Target, a cupin domain-containing protein from Nannocystis: MSRTGSAILFLIAMTAGCDRAPTTKSEPTPAEVAKPEPPKSPPLPAAVTSLAQAEHRQKGGGAAQIWALARGQNAFLGKLEMAPGGKVPEHRDPTEEYIHILSGSGKFMIDGQSHEVGPGTTIYMPPGALVSFENGPEPLVAIQVFAGPEPAAKYDAWERVPASP

Starting binder, a nanobody (VHH): QVKLQESGGGLVQPGESLTLSCAVSVRISSVYILGWYRQAPGKQREMVASITGEGYTNYLDSVKGRFTVSRDNTKNTVKLQMNSLKPEDTAIYYCNAYLGRRGGYYDYWGQGTQVTVSS

Folding the sequences together gives this model.
Amino acid sequence: MSRTGSAILFLIAMTAGCDRAPTTKSEPTPAEVAKPEPPKSPPLPAAVTSLAQAEHRQKGGGAAQIWALARGQNAFLGKLEMAPGGKVPEHRDPTEEYIHILSGSGKFMIDGQSHEVGPGTTIYMPPGALVSFENGPEPLVAIQVFAGPEPAAKYDAWERVPASP
Amino acid sequence: QVKLQESGGGLVQPGESLTLSCAVSVRISSVYILGWYRQAPGKQREMVASITGEGYTNYLDSVKGRFTVSRDNTKNTVKLQMNSLKPEDTAIYYCNAYLGRRGGYYDYWGQGTQVTVSS
Repeated sequence: MSRTGSAILFLIAMTAGCDRAPTTKSEPTPAEVAKPEPPKSPPLPAAVTSLAQAEHRQKGGGAAQIWALARGQNAFLGKLEMAPGGKVPEHRDPTEEYIHILSGSGKFMIDGQSHEVGPGTTIYMPPGALVSFENGPEPLVAIQVFAGPEPAAKYDAWERVPASP
Repeated sequence: QVKLQESGGGLVQPGESLTLSCAVSVRISSVYILGWYRQAPGKQREMVASITGEGYTNYLDSVKGRFTVSRDNTKNTVKLQMNSLKPEDTAIYYCNAYLGRRGGYYDYWGQGTQVTVSS
């Protein structure tokens, strides 16, 4: 059916009261300067890590798995695996979520719209989107980003999987 | 508010069986992962068995072949059949539901039911 579920997702996700047509009349304005922001925390050090070094956690004995690939100041990056036929019931996250599918397939419902997804598909979910997912008959493997990272705190309660010797 | 209520615990002899049941106050078809955990005195809580919405199961290695988790969407319950019980299975058994709410996913726990296998 539709191969561009991202376009439908984008349009639906932007139903907030700020949705208006762009104008062609523009001049740069000096009022772009916002109030000074408070001092930010120092940047985290650069890191290069392998999957084998990543913190590995699981839920339900392996029904869902996460590798924390990077925990940045403004984002979480993970590798997510979901058992075949798993369902992620309706939920909302307070920050942006990006999912890029490496293998497997399934169906997202995002703010009432259905999107079939598979390898190479990228899904963007804005803050507060109502999302559910039905995994297909194969394991799903995906890259997941939370920007900001606050929803990834849930993984801290998942069971740690020890690194192989 | 999500509530879980365990039943079926008790005192048994080695080799006997028990069935634990957990009544769940939300439709279990909306729960991502249902599970049974246990905590023996002085030990960390550990996952014993889990079942997804589509029926995929996982088990702690030491209980495989003896314990079976199942769910009944009509009765809105999850069960743990425990066969060939051993003294090492003595623990408080907790029902767990992992599901989405506003703000993300959360664990919900029952109060626990005691299982004691005499030594």

The site consists mostly of target loops and adjoining strand residues. The binder's CDR1 sets Y32 against target K87, V88 and P89, and I33 against target K59 and A63. In CDR2, S50 and N58 hydrogen-bond to the backbone of target G60, E54 forms a salt bridge with target K87, and Y56 rests on target P84. In CDR3, Y98 meets target K59 and W158, D107 pairs with that same lysine, Y105 lies along target V88, P89 and H91, and R102 sits near the like-charged target R92.

Numbering is sequential along each chain and follows no antibody scheme. All structures and binding effects here are computed, not measured. Each variant is built on the running best, initially the starting binder, and compared with it.

Note: G104S, in CDR3, is expected to weaken the complex greatly. The glycine only grazes target R92, yet with serine the binder has no reliable placement. The contacts do not explain this, though the loop may need glycine's flexibility or small size. The starting binder remains the running best.

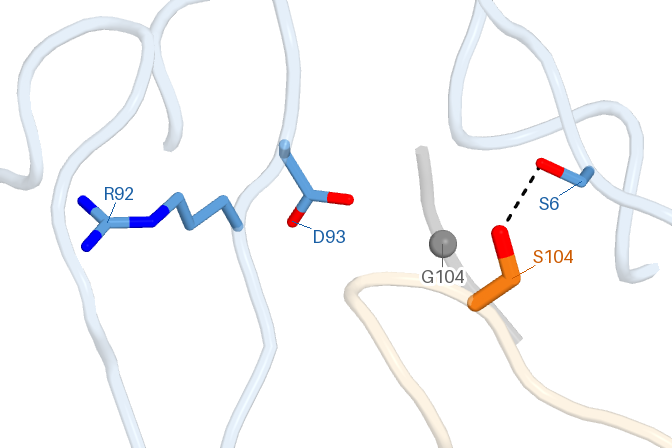
G104S near target S6, R92 and D93, with the old side chain in gray, the new one in orange and target residues in blue. Here and below, any dashes link polar atoms that lie close in one sampled model; the text goes by what most predictions agree on, which may be fewer bonds.

The variant with Y32F in CDR1 and G100Y in CDR3 is predicted to leave the binder better able to bind. F32 keeps the contacts with target K87, V88 and P89 and adds M82. Where G100 only brushes target E90, Y100 lies against target H91 and hydrogen-bonds to the backbone of R92. The pose shifts, parting binder R102 from target R92 and binder Y105 from target V88 and H91. A less polar ring at 32, new contacts at 100 and reduced repulsion could each contribute. Both substitutions enter the running best.

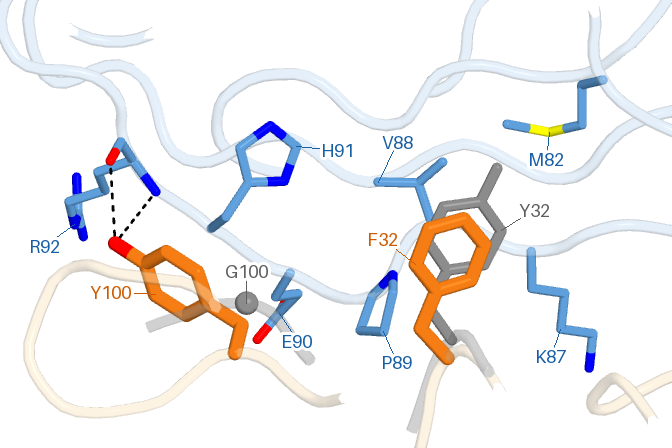
Y32F and G100Y with target M82 and the stretch from K87 to R92.

S50D with G104W is worth a look, because it severely impairs predicted binding. S50 hydrogen-bonds to the backbone of target G60, while G104 has no consistent partner. The variant cannot be placed with confidence. A charge against the target backbone or a bulky ring in CDR3 could be responsible, and neither substitution is kept.

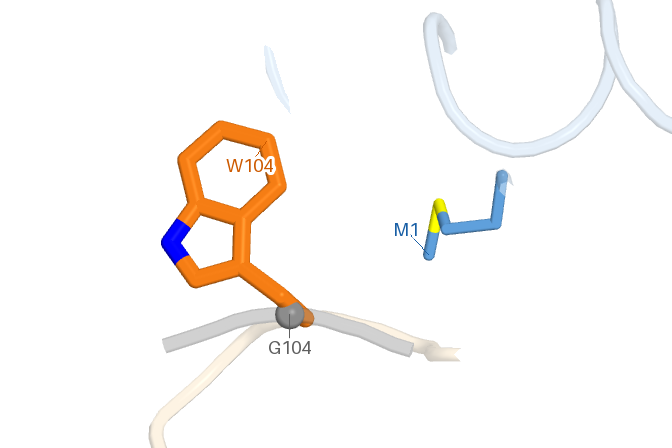
G104W near target M1, with the variant overlaid on the earlier pose.

Note: Y98W is expected to make the complex much weaker. Binder Y98 lies against target K59 and hydrogen-bonds to target W158, whereas tryptophan yields no dependable pose. Aromatic character alone seems insufficient, and the position probably needs tyrosine's hydroxyl or smaller ring. Y98 stays.

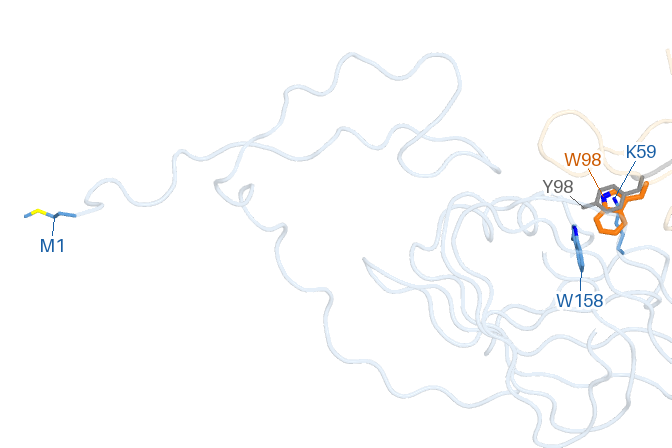
Y98W with target M1, K59 and W158.

The I33L and D107Y variant is predicted to be far less able to bind. I33 fits against target K59, G60 and A63, and D107 forms the salt bridge with target K59. No convincing pose emerges for the variant. Losing the charge pair is a plausible cause, but leucine also changes the shape offered to that lysine. Both substitutions are dropped.

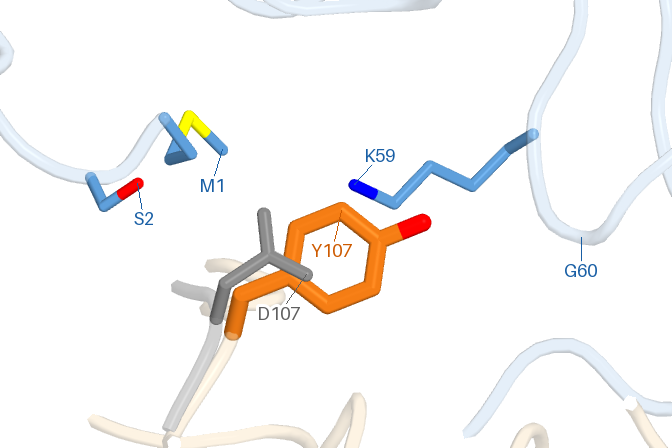
D107Y overlaid on the earlier pose, beside target M1, S2, K59 and G60.

S50T with N58T, both in CDR2, is worth a look, because it improves modelled binding. Both threonines preserve the hydrogen bonds to the backbone of target G60. As the pose shifts, position 58 loses contact with target G61, binder M47 with target G60 and G61, and binder E54 with target G85. The contacts therefore do not account for the gain, although branched threonines may hold their hydrogen-bonding groups more steadily. The pair joins the running best.

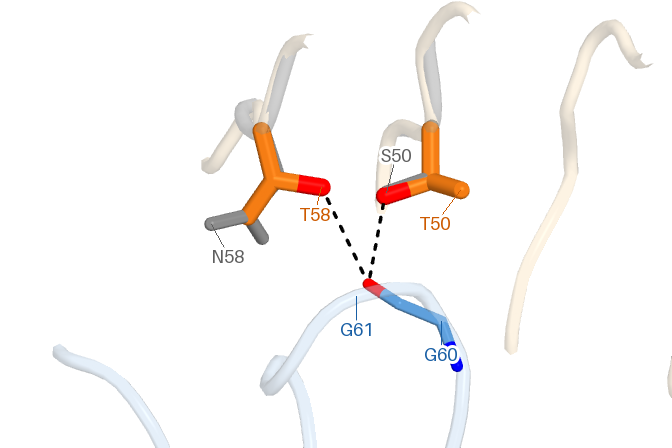
S50T and N58T at target G60 and G61, with the old binder overlaid on the new pose.

Note: S30D with V31R is expected to weaken the complex sharply. Both original CDR1 residues only skim target P89, and the variant has no reliable pose. Such light contacts explain little, but new charges may be hard to accommodate beside a nonpolar proline, or may disturb CDR1. The running best is unchanged.

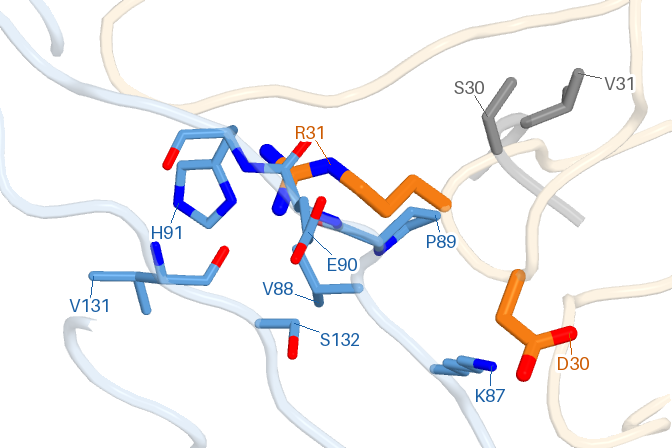
S30D and V31R overlaid on the earlier pose, near target K87 to H91, V131 and S132.

The F32K variant is predicted to leave the binder less able to bind. F32 nestles among target A64, M82, K87, V88 and P89. With lysine, the binder adopts a different pose that puts K32 near the like-charged target R71. The original, largely nonpolar patch probably suits a ring better than a charge, and F32 is retained.

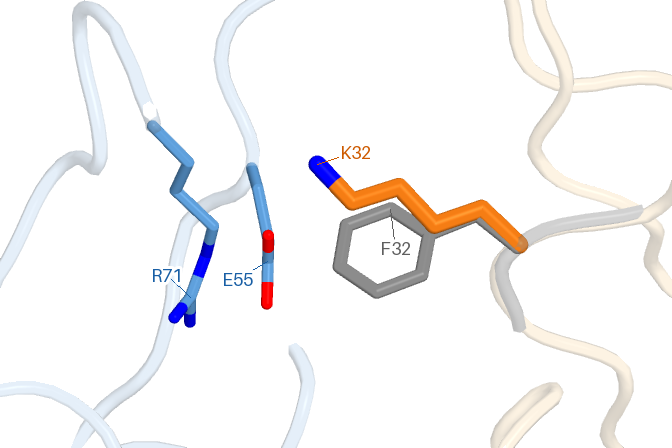
F32K with target E55 and R71, the old binder overlaid on the new pose.

S29F with Y105L is worth a look, because it greatly impairs computed binding. Binder S29 makes only glancing contact with target P89, and Y105 now leans on target K154. The variant finds no dependable placement. Added bulk in CDR1 and loss of the CDR3 ring are both possible causes, and neither substitution is carried forward.

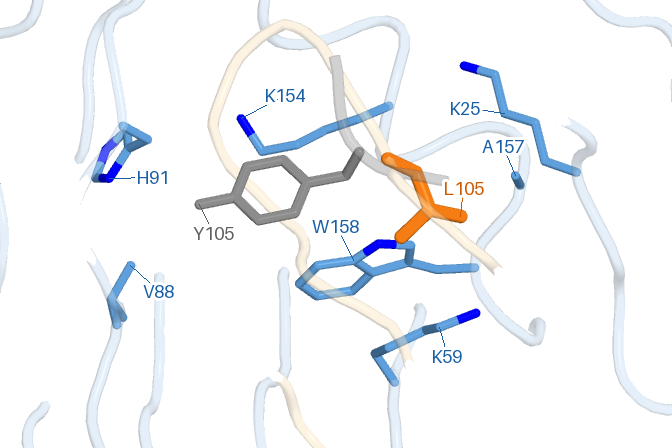
Y105L overlaid on the earlier pose, with target residues including H91, K154 and W158.

Note: Y56I with D107S is expected to leave the complex far weaker. Y56 covers target A83 and P84, while D107 pairs with target K59. The variant removes both a flat packing surface and a negative charge, and its pose is uncertain. This again suggests a role for the salt bridge without isolating it. Y56 and D107 stay.

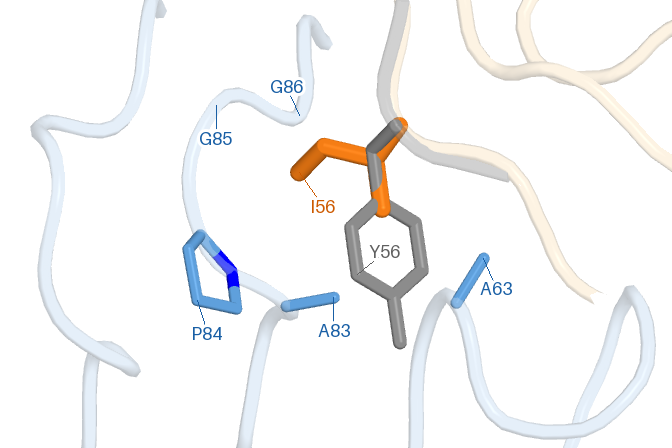
Y56I overlaid on the earlier pose, beside target A63 and A83 to G86.

The T52M variant, in CDR2, is predicted to be better able to bind. Threonine only just reaches target A63, G85, G86 and K87, whereas methionine settles against A63 and G86. Its longer, flexible, nonpolar side chain plausibly fills space left by these small residues. The pose also shifts, returning binder Y105 to target H91. This variant becomes the running best.

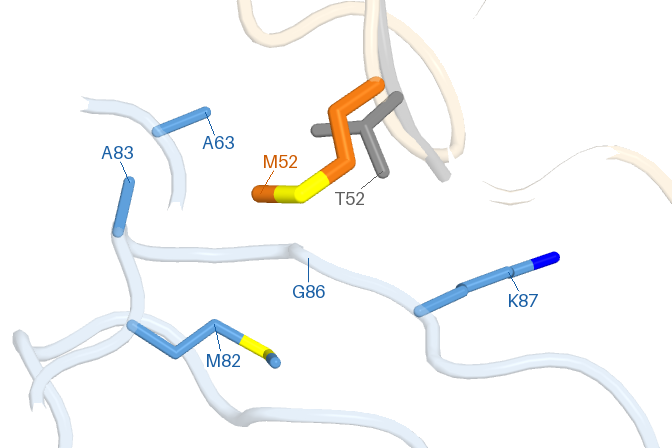
T52M with target A63, M82, A83, G86 and K87.

E54L with Y100T is worth a look, because it strongly impairs predicted binding. Position 54 trades its salt bridge with target K87 for a backbone-to-backbone hydrogen bond with target G85. T100 still touches target H91 but loses tyrosine's packing and hydrogen bond at R92. Binder T58 and Y105 also lose their current contacts with target G61 and H91, respectively. The missing charge, the shorter reach or both may matter, and the pair is discarded.

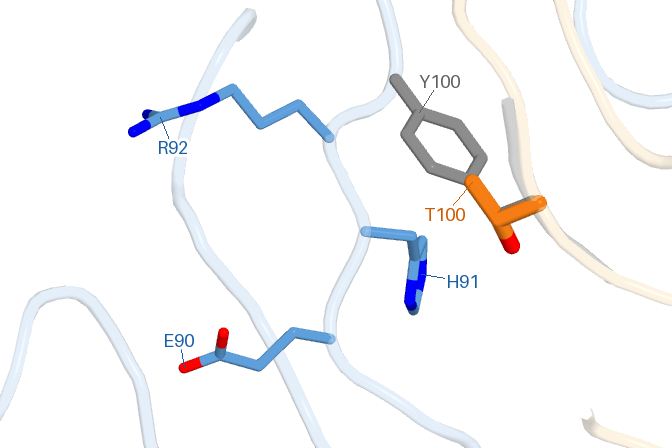
Y100T with target E90, H91 and R92.

Note: F32D with T58Y is expected to weaken the complex severely. F32 contacts target M82, K87, V88 and P89, while T58 hydrogen-bonds to the backbone of target G60 and touches G61. The variant gives no trustworthy pose. Aspartate may suit the nonpolar patch poorly, as lysine appears to, and tyrosine may crowd the glycine loop. Neither is kept.

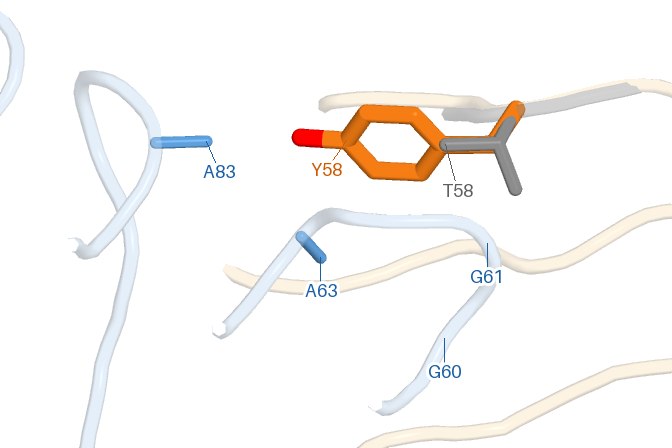
T58Y overlaid on the earlier pose, near target G60, G61, A63 and A83.

The T50S and Y100R variant is predicted to be less able to bind. Serine keeps threonine's contacts with target G60. R100 retains the hydrogen bond to the backbone of target R92 and gains a salt bridge with target D93, but gives up packing against H91 and R92. Binder M47 regains target G60 and G61, while binder Y105 loses target H91. The new charge pair apparently cannot offset losing the ring, the threonine or both, so the running best stands.

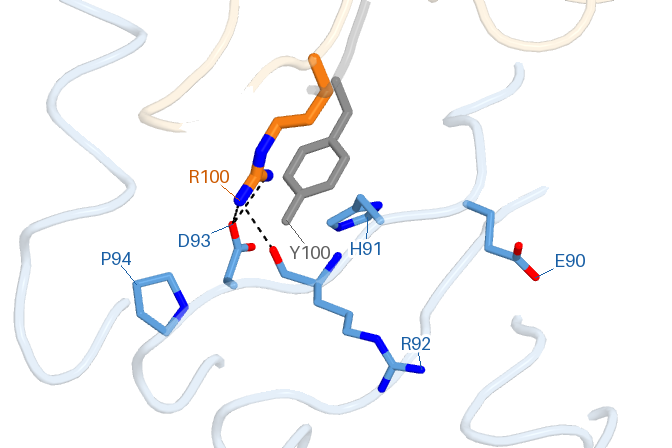
Y100R with target E90 to P94.

I33H with Y105H is worth a look, because it impairs modelled binding by a wide margin. I33 rests against target K59 and G60, and Y105 against target H91 and K154. With the histidines, no reliable pose is found. Greater polarity at 33 or a smaller ring at 105 could spoil the packing, and neither substitution is adopted.

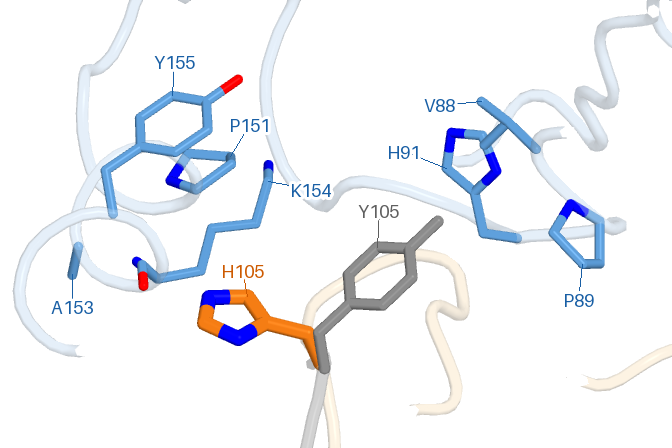
Y105H overlaid on the earlier pose, with target residues including V88, P89, H91 and K154.

The best design overall carries Y32F, S50T, T52M, N58T and G100Y. It is predicted to bind far better than the starting binder, with a confidently modelled interface.

Final sequence: QVKLQESGGGLVQPGESLTLSCAVSVRISSVFILGWYRQAPGKQREMVATIMGEGYTTYLDSVKGRFTVSRDNTKNTVKLQMNSLKPEDTAIYYCNAYLYRRGGYYDYWGQGTQVTVSS

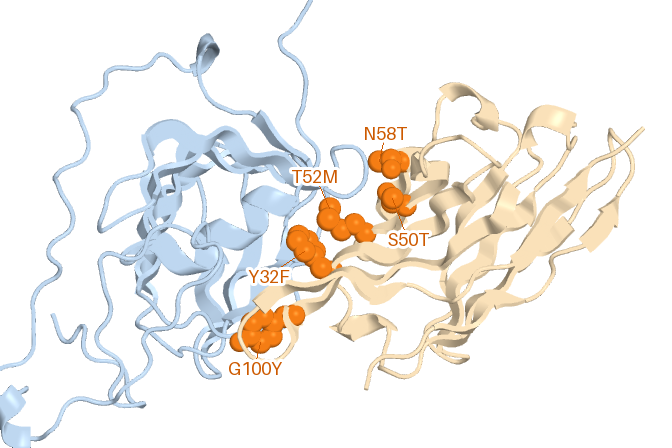
The whole final complex, with the target in pale blue, the binder in pale orange and side chains that differ from the start as orange spheres.

Against this target, the predictions favor close packing supported by backbone hydrogen bonds and salt bridges. On the binder, that means phenylalanine at 32 for the patch around target M82, V88 and P89, methionine at 52 to reach target A63 and G86, and tyrosine at 100 along target H91 and R92. Small, neutral hydrogen-bonding residues at 50 and 58, preferably threonines, suit the backbone of target G60. Among these gains, only T52M is tested alone.

The predictions also favor keeping binder Y98 against target K59 and W158, and glycine at 104 despite its scant contact. Evidence from paired substitutions supports retaining the acidic E54 and D107 opposite target K87 and K59, along with the packing of binder I33, Y56 and Y105. The changes to avoid are a charge at 32, tryptophan at 98 and replacement of G104. With less certainty, the predictions also disfavor new charges at 30 and 31, charge or bulk against the target's glycine loop, and loss of either acid facing its lysines.